The target is the molybdopterin synthase sulfur carrier subunit from Alphaproteobacteria.

Target sequence: MKLLYFAWIRTNLGVAEESIDVPSEINDVRALLDWLINRDESYKAVFSDLSLIRVAVNQEYVDLDNAITKGDEIAFFPPVTGG

Starting binder sequence: GRLPVSARRLLARAMRYFRAGDDGGFDAQLFYVADLRSPELIRELRRRLRRIAREGSPEERVRARRFRRQLEEALQ

Predicted structure:
Amino acid sequence: MKLLYFAWIRTNLGVAEESIDVPSEINDVRALLDWLINRDESYKAVFSDLSLIRVAVNQEYVDLDNAITKGDEIAFFPPVTGG
Amino acid sequence: GRLPVSARRLLARAMRYFRAGDDGGFDAQLFYVADLRSPELIRELRRRLRRIAREGSPEERVRARRFRRQLEEALQ
Repeated sequence: MKLLYFAWIRTNLGVAEESIDVPSEINDVRALLDWLINRDESYKAVFSDLSLIRVAVNQEYVDLDNAITKGDEIAFFPPVTGG
Repeated sequence: GRLPVSARRLLARAMRYFRAGDDGGFDAQLFYVADLRSPELIRELRRRLRRIAREGSPEERVRARRFRRQLEEALQ
């Protein structure tokens, strides 16, 4: 699956995008986020507060219960305030 | 100028989210627009949002002004 990181998430990870293989039991966005937090210290720091993270799957804005598959593109971006 | 296919798809999707009242979906498209860095796409999206902010329904005008601010912030 392909991961995209936007805004401060990109800056703090130092990575704009990556292709990864995740364990087959990772079947929704919430499980993916839990897996990411356990990768290393920078991922843990970025993903430790999920209220600061929004997710798109294949360019569609989704909630954390959305199903995912190995062929998906997953984007992480901050919540937009105001307006 | 003429937009590439990828830029036309992003613009169309953003406008579908706008018409549907799906602000989270529109916000996701703003980050994709900023990442693509197409000057023609950015110019076209700015133009459409400015027109709506001027000529839309009262609700559409408020939302378009908010998205104009968000687009500019996402481009920083």

All structures and binding outcomes described here come from computation, and none has been measured.

Should D27R+R69L be adopted, the target is predicted to be held about as tightly as by the starting design. In binder helix 2, Asp27 rests against target Val80; arginine keeps that contact, reaches Pro79 and hydrogen-bonds to the backbone of Pro78 and Pro79. In helix 4, binder positions 66 and 69 lose touch with target Gly83. Gains and losses may cancel, and the starting design remains the template, the best design so far, on which each trial is built.

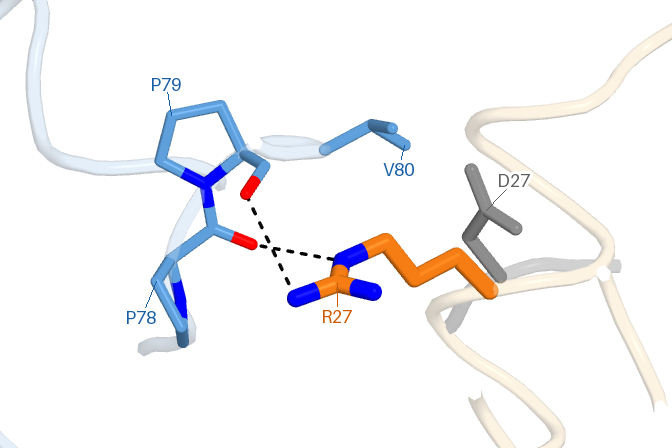
D27R beside target Pro78, Pro79 and Val80, with the old side chain in gray, the new one in orange and target residues in blue. Dashes in these pictures mark polar contacts in a single prediction; the text counts only contacts that most of the models share.

F31A appears, in the prediction, to impair binding. Phe31 of binder helix 2 lies against a nonpolar patch formed by target Phe6, Ala7, Phe77, Pro78 and Val80. The alanine variant cannot be placed reliably on the target, probably because a methyl group covers so little of that patch.

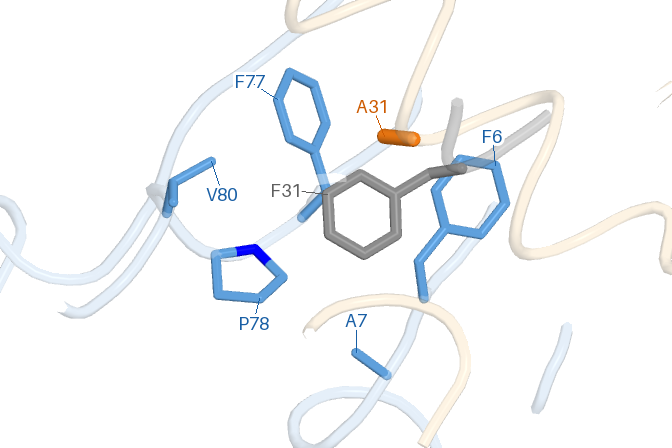
F31A with target Phe6, Ala7, Phe77, Pro78 and Val80.

D22P, when compared with the template, produces much looser predicted binding. Asp22, in the loop before binder helix 2, only grazes target Tyr61, so its contacts do not explain why the variant has no dependable bound position. Proline may restrict the loop in a way that displaces the helix.

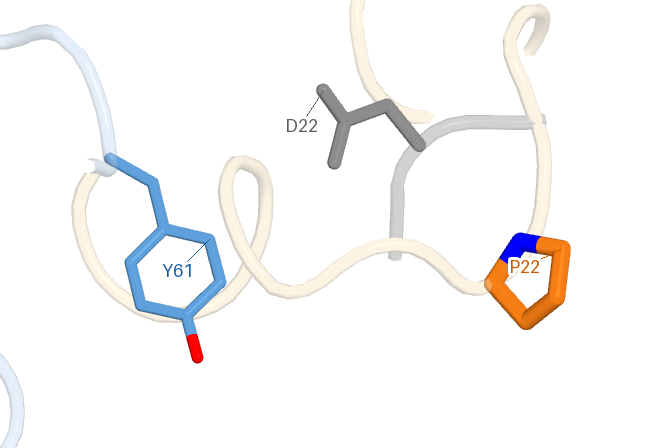
D22P near target Tyr61, with the variant laid onto the earlier design's pose.

With Y32L, the target is expected to be held more weakly. Tyr32 of binder helix 2 contacts target Leu4, Phe6, Gln59 and Ala75 and hydrogen-bonds to target Glu73. Leucine offers neither the broad ring nor the hydroxyl, and either loss could account for the variant's uncertain placement.

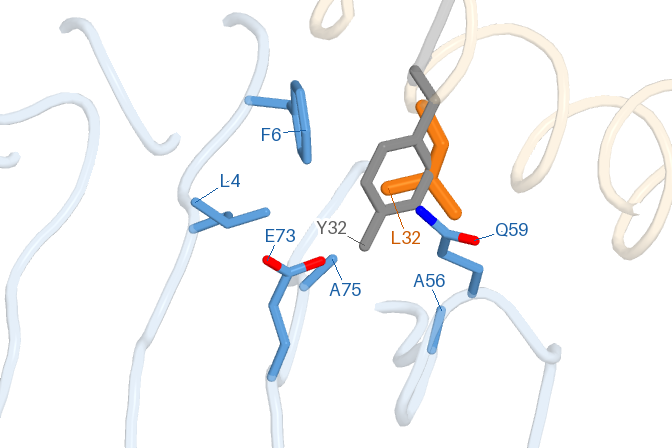
Y32L among target Leu4, Phe6, Ala56, Gln59, Glu73 and Ala75.

F31D appears to impair modelled binding severely. The binder loses the ring that covers the patch around target Phe6 and Phe77, and no convincing complex forms. Aspartate fares worse than alanine, plausibly because it adds the cost of stripping water from a charge against a nonpolar surface.

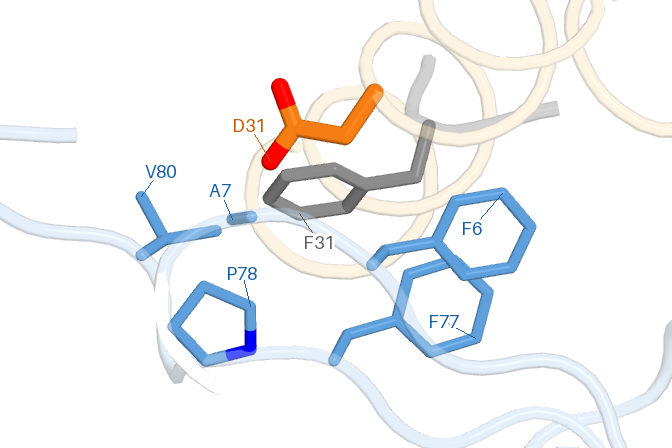
F31D facing target Phe6, Ala7, Phe77, Pro78 and Val80.

Relative to the template, Y17E+A28L gives far looser computed binding. Tyr17 of binder helix 1 hydrogen-bonds to target Glu60, while Ala28 of helix 2 sits against target Phe77. Glutamate could repel Glu60 and leucine could crowd Phe77, but the variant has no reliable placement, and the trial does not separate the two mutations.

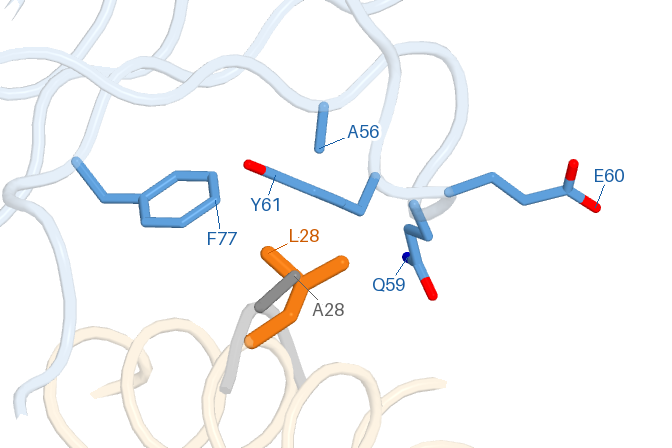
A28L with target Ala56, Gln59, Glu60, Tyr61 and Phe77.

Should D27L be adopted, the target is predicted to be held more tightly. Where binder Asp27 meets only target Val80, leucine also reaches Phe77 and Pro79. An uncharged side chain seems to suit this hydrophobic surface, even though binder Arg13 and Arg66 lose their packing against target Gln59 and Gly83, respectively. The variant becomes the template.

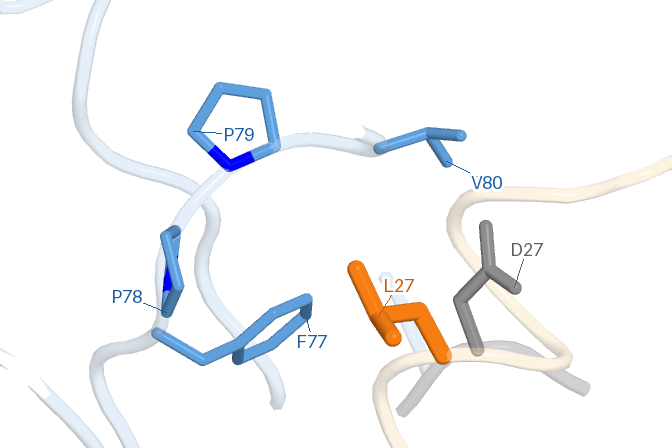
D27L beside target Phe77, Pro78, Pro79 and Val80.

G24I appears to weaken predicted binding greatly. Gly24, early in binder helix 2, lightly brushes target Tyr61 and Phe77, and with isoleucine the bound arrangement becomes uncertain. A branched side chain may simply not fit where the helix approaches the target.

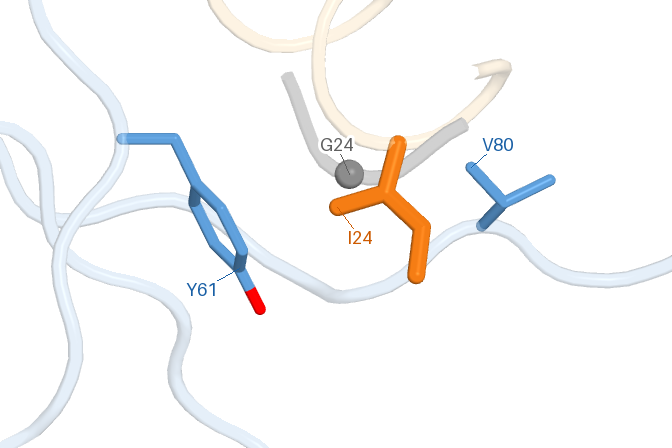
G24I with target Tyr61 and Val80.

A28L+F31R, set against the template, yields much looser modelled binding. Binder Ala28 and Phe31 both contact target Phe77, and Phe31 also meets Phe6, Ala7 and Pro78. The variant has no trustworthy bound structure. Added bulk at position 28 and a charge at position 31 are both plausible causes; A28L is never tested alone, so its share is unknown.

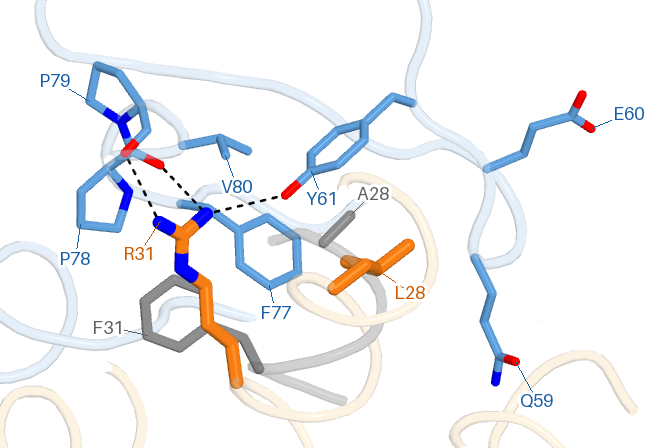
A28L+F31R with target Gln59 to Tyr61 and Phe77 to Val80.

If Y17K is introduced, the target is expected to be held about equally tightly. In this template, binder Tyr17 only skims target Glu60 and Tyr61. Lysine forms a salt bridge with Glu60, and binder Phe67 gains a contact with target Val80. The ion pair may do little more than repay the cost of displacing water, and the template is unchanged.

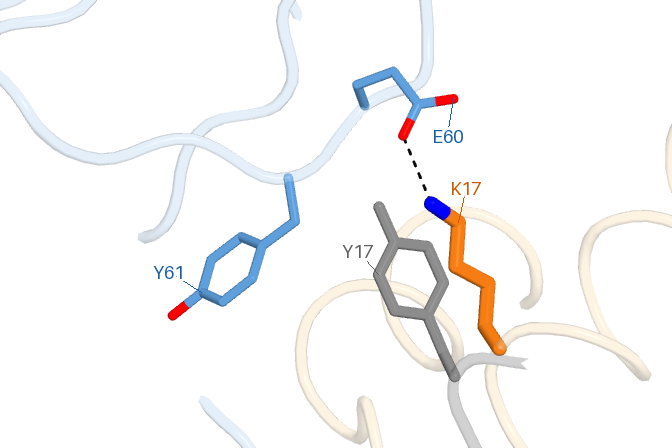
Y17K beside target Glu60 and Tyr61.

G24E+G25M appears to impair computed binding sharply. Both glycines of binder helix 2 lie just within reach of target Tyr61, and replacing them leaves no reliable complex. As with G24I, a lack of room is a reasonable inference, although neither mutation can be singled out.

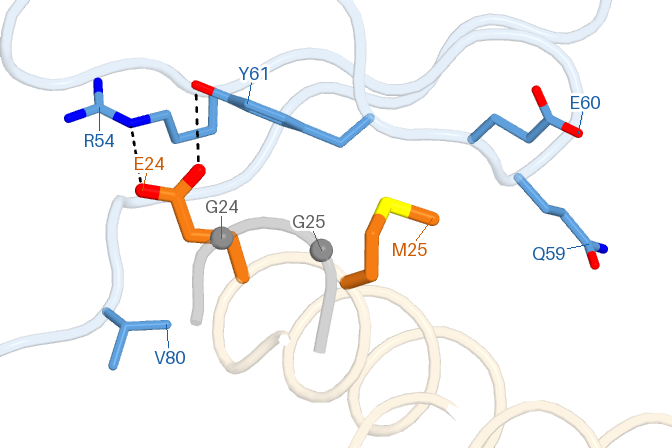
G24E+G25M with target Arg54, Gln59, Glu60, Tyr61 and Val80.

Q70N, when compared with the template, produces tighter predicted binding. Gln70 of binder helix 4 makes only glancing contact with target Pro79, Val80 and Thr81. The shorter asparagine settles against Val80 and hydrogen-bonds to the Thr81 backbone, suggesting that its amide is better positioned. Elsewhere, binder Arg13 and Tyr17 gain contacts with target Gln59 and binder Phe31 regains Val80, while binder Leu27 loses target Phe77 and Pro79. Q70N joins D27L in the template.

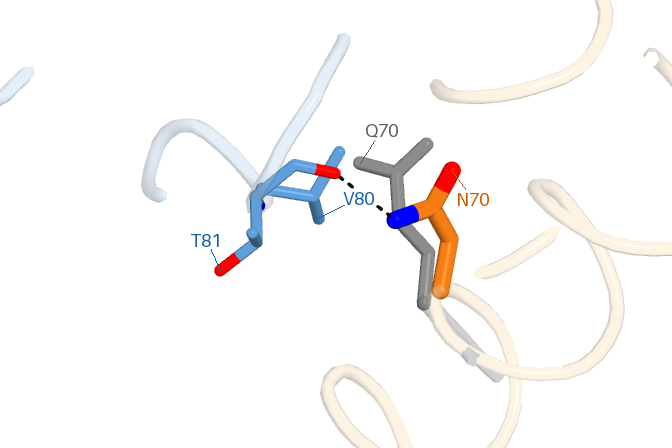
Q70N beside target Val80 and Thr81, with the old binder laid onto the new pose.

Should R13K+R66Q be adopted, the target is predicted to be held far more weakly. Arg13 of binder helix 1 both leans on and hydrogen-bonds to target Gln59; lysine instead bonds to its backbone and pairs with target Glu60. Binder position 66, previously without a stable partner, bonds to the backbone of target Thr81. However, binder Phe31 and Asn70 both lose their packing against target Val80. That loss may outweigh the new polar contacts, but it cannot be assigned to either mutation alone.

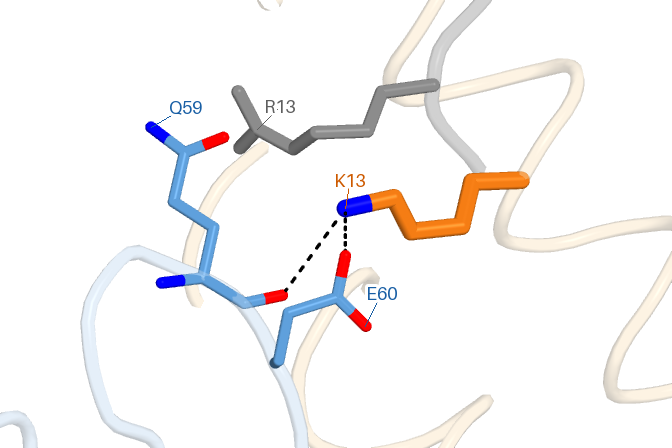
R13K with target Gln59 and Glu60.

Y17K+L27Q appears to improve modelled binding greatly. Binder Lys17 hydrogen-bonds to the backbone of target Gln59, as tyrosine does, and binder Gln27 rests on target Val80, as leucine does. Binder Gln29 shifts its hydrogen bond from the backbone of Gln59 to the side chain. Such small differences do not explain so large a gain. Y17K alone makes little difference on the template that lacks Q70N, so the benefit could come from L27Q or from the combination. Both mutations enter the template.

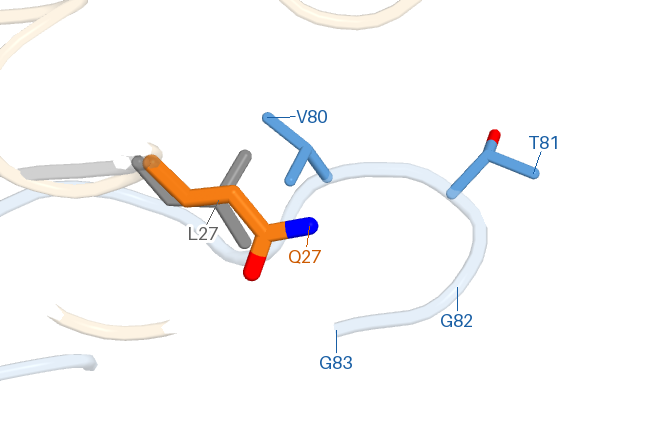
L27Q with target Val80, Thr81, Gly82 and Gly83.

Compared with this template, F31Y gives far looser computed binding. Tyrosine keeps the contacts with target Phe6, Ala7, Phe77 and Pro78 but loses Val80. Binder Arg13 and Lys17 also lose contacts with target Gln59, although Lys17 gains a salt bridge to target Glu60 and binder Gln27 reaches Phe77 and Pro78. The added hydroxyl may be hard to accommodate on the nonpolar patch, shifting the surrounding interface.

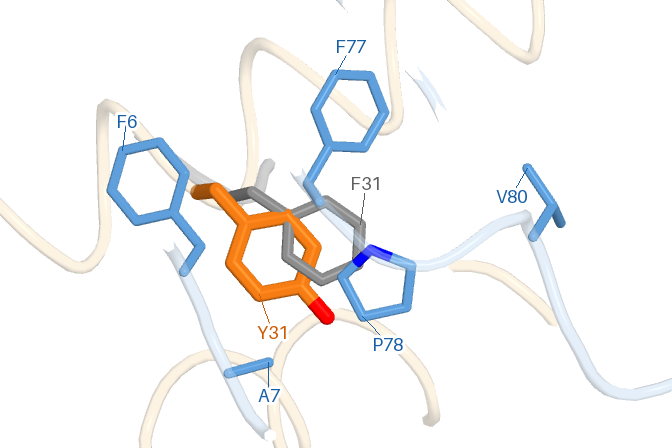
F31Y among target Phe6, Ala7, Phe77, Pro78 and Val80.

With E73W in the binder, the target is expected to be held much more weakly. The binder's Glu73, in helix 4, lies against target Val80 and Thr81 and hydrogen-bonds to both the backbone and the side chain of Thr81. Tryptophan contacts target Pro78 instead, which probably cannot replace the hydrogen bonds accepted by the carboxylate.

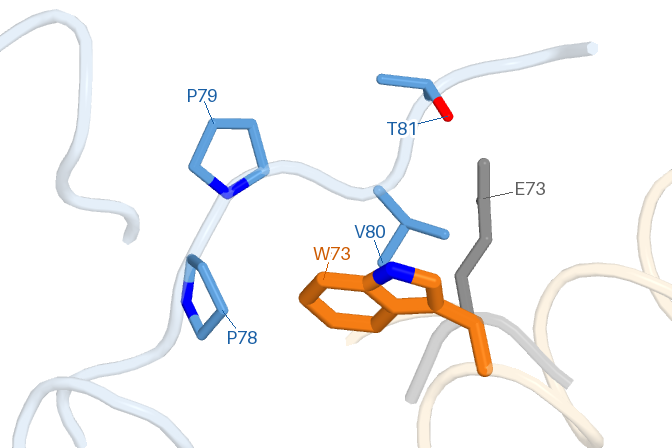
E73W beside target Pro78, Pro79, Val80 and Thr81.

E73H appears to impair predicted binding severely. Histidine gives up the binder glutamate's hold on target Val80 and Thr81 and makes no lasting contact of its own. Together with E73W, this suggests that a ring cannot reproduce the reach and hydrogen-bonding geometry of glutamate here.

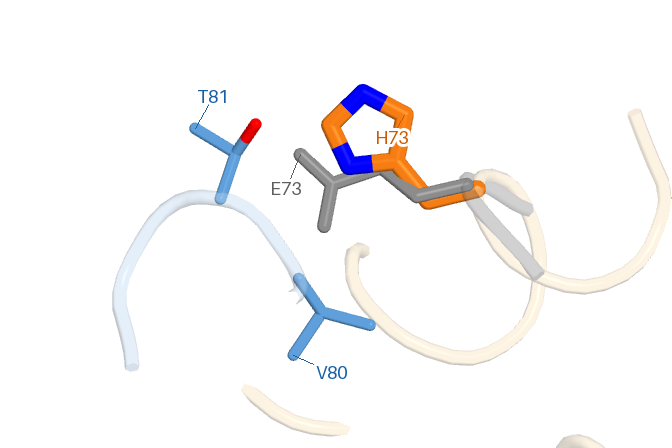
E73H with target Val80 and Thr81.

The best design overall differs from the starting design by Y17K+D27Q+Q70N. It is predicted to bind far better, and its interface is modelled with confidence.

Final binder sequence: GRLPVSARRLLARAMRKFRAGDDGGFQAQLFYVADLRSPELIRELRRRLRRIAREGSPEERVRARRFRRNLEEALQ

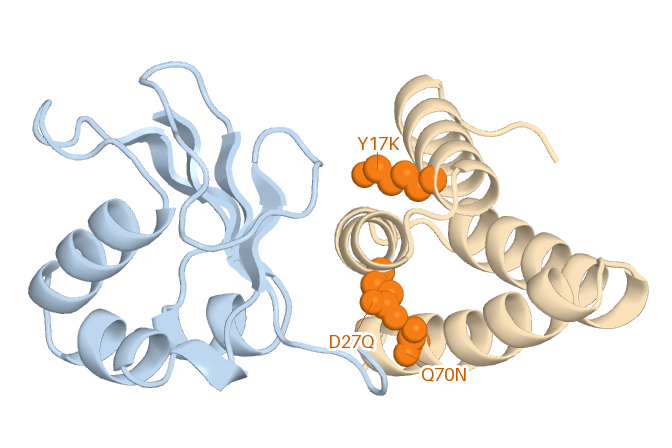
The whole final complex, with the target in pale blue, the binder in pale orange and the side chains that differ from the start as orange spheres.

The predictions favor a binder whose helix 2 lays aromatic side chains on the nonpolar surface around target Phe6 and Phe77. Binder position 31 prefers phenylalanine to alanine, aspartate and even tyrosine. Position 32 prefers tyrosine, which combines packing with a hydrogen bond to target Glu73, over leucine. At binder position 27, beside target Val80, the better designs carry an uncharged residue, leucine or, together with Lys17, glutamine. Binder Asp35 forms a salt bridge with target Arg10, though no trial tests its importance.

Around this core, the predictions favor well-placed polar groups: binder Asn70 and Glu73 against target Val80 and Thr81, with binder Arg13, Lys17 and Gln29 hydrogen-bonding to target Gln59 in the best design. They disfavor proline at binder position 22, rings at position 73 and bulk at position 24. Small residues also look safer at positions 25 and 28, although that evidence comes only from paired mutations. Added salt bridges to target Glu60 do not in themselves improve predicted binding, and are best not pursued at the expense of packing against target Val80.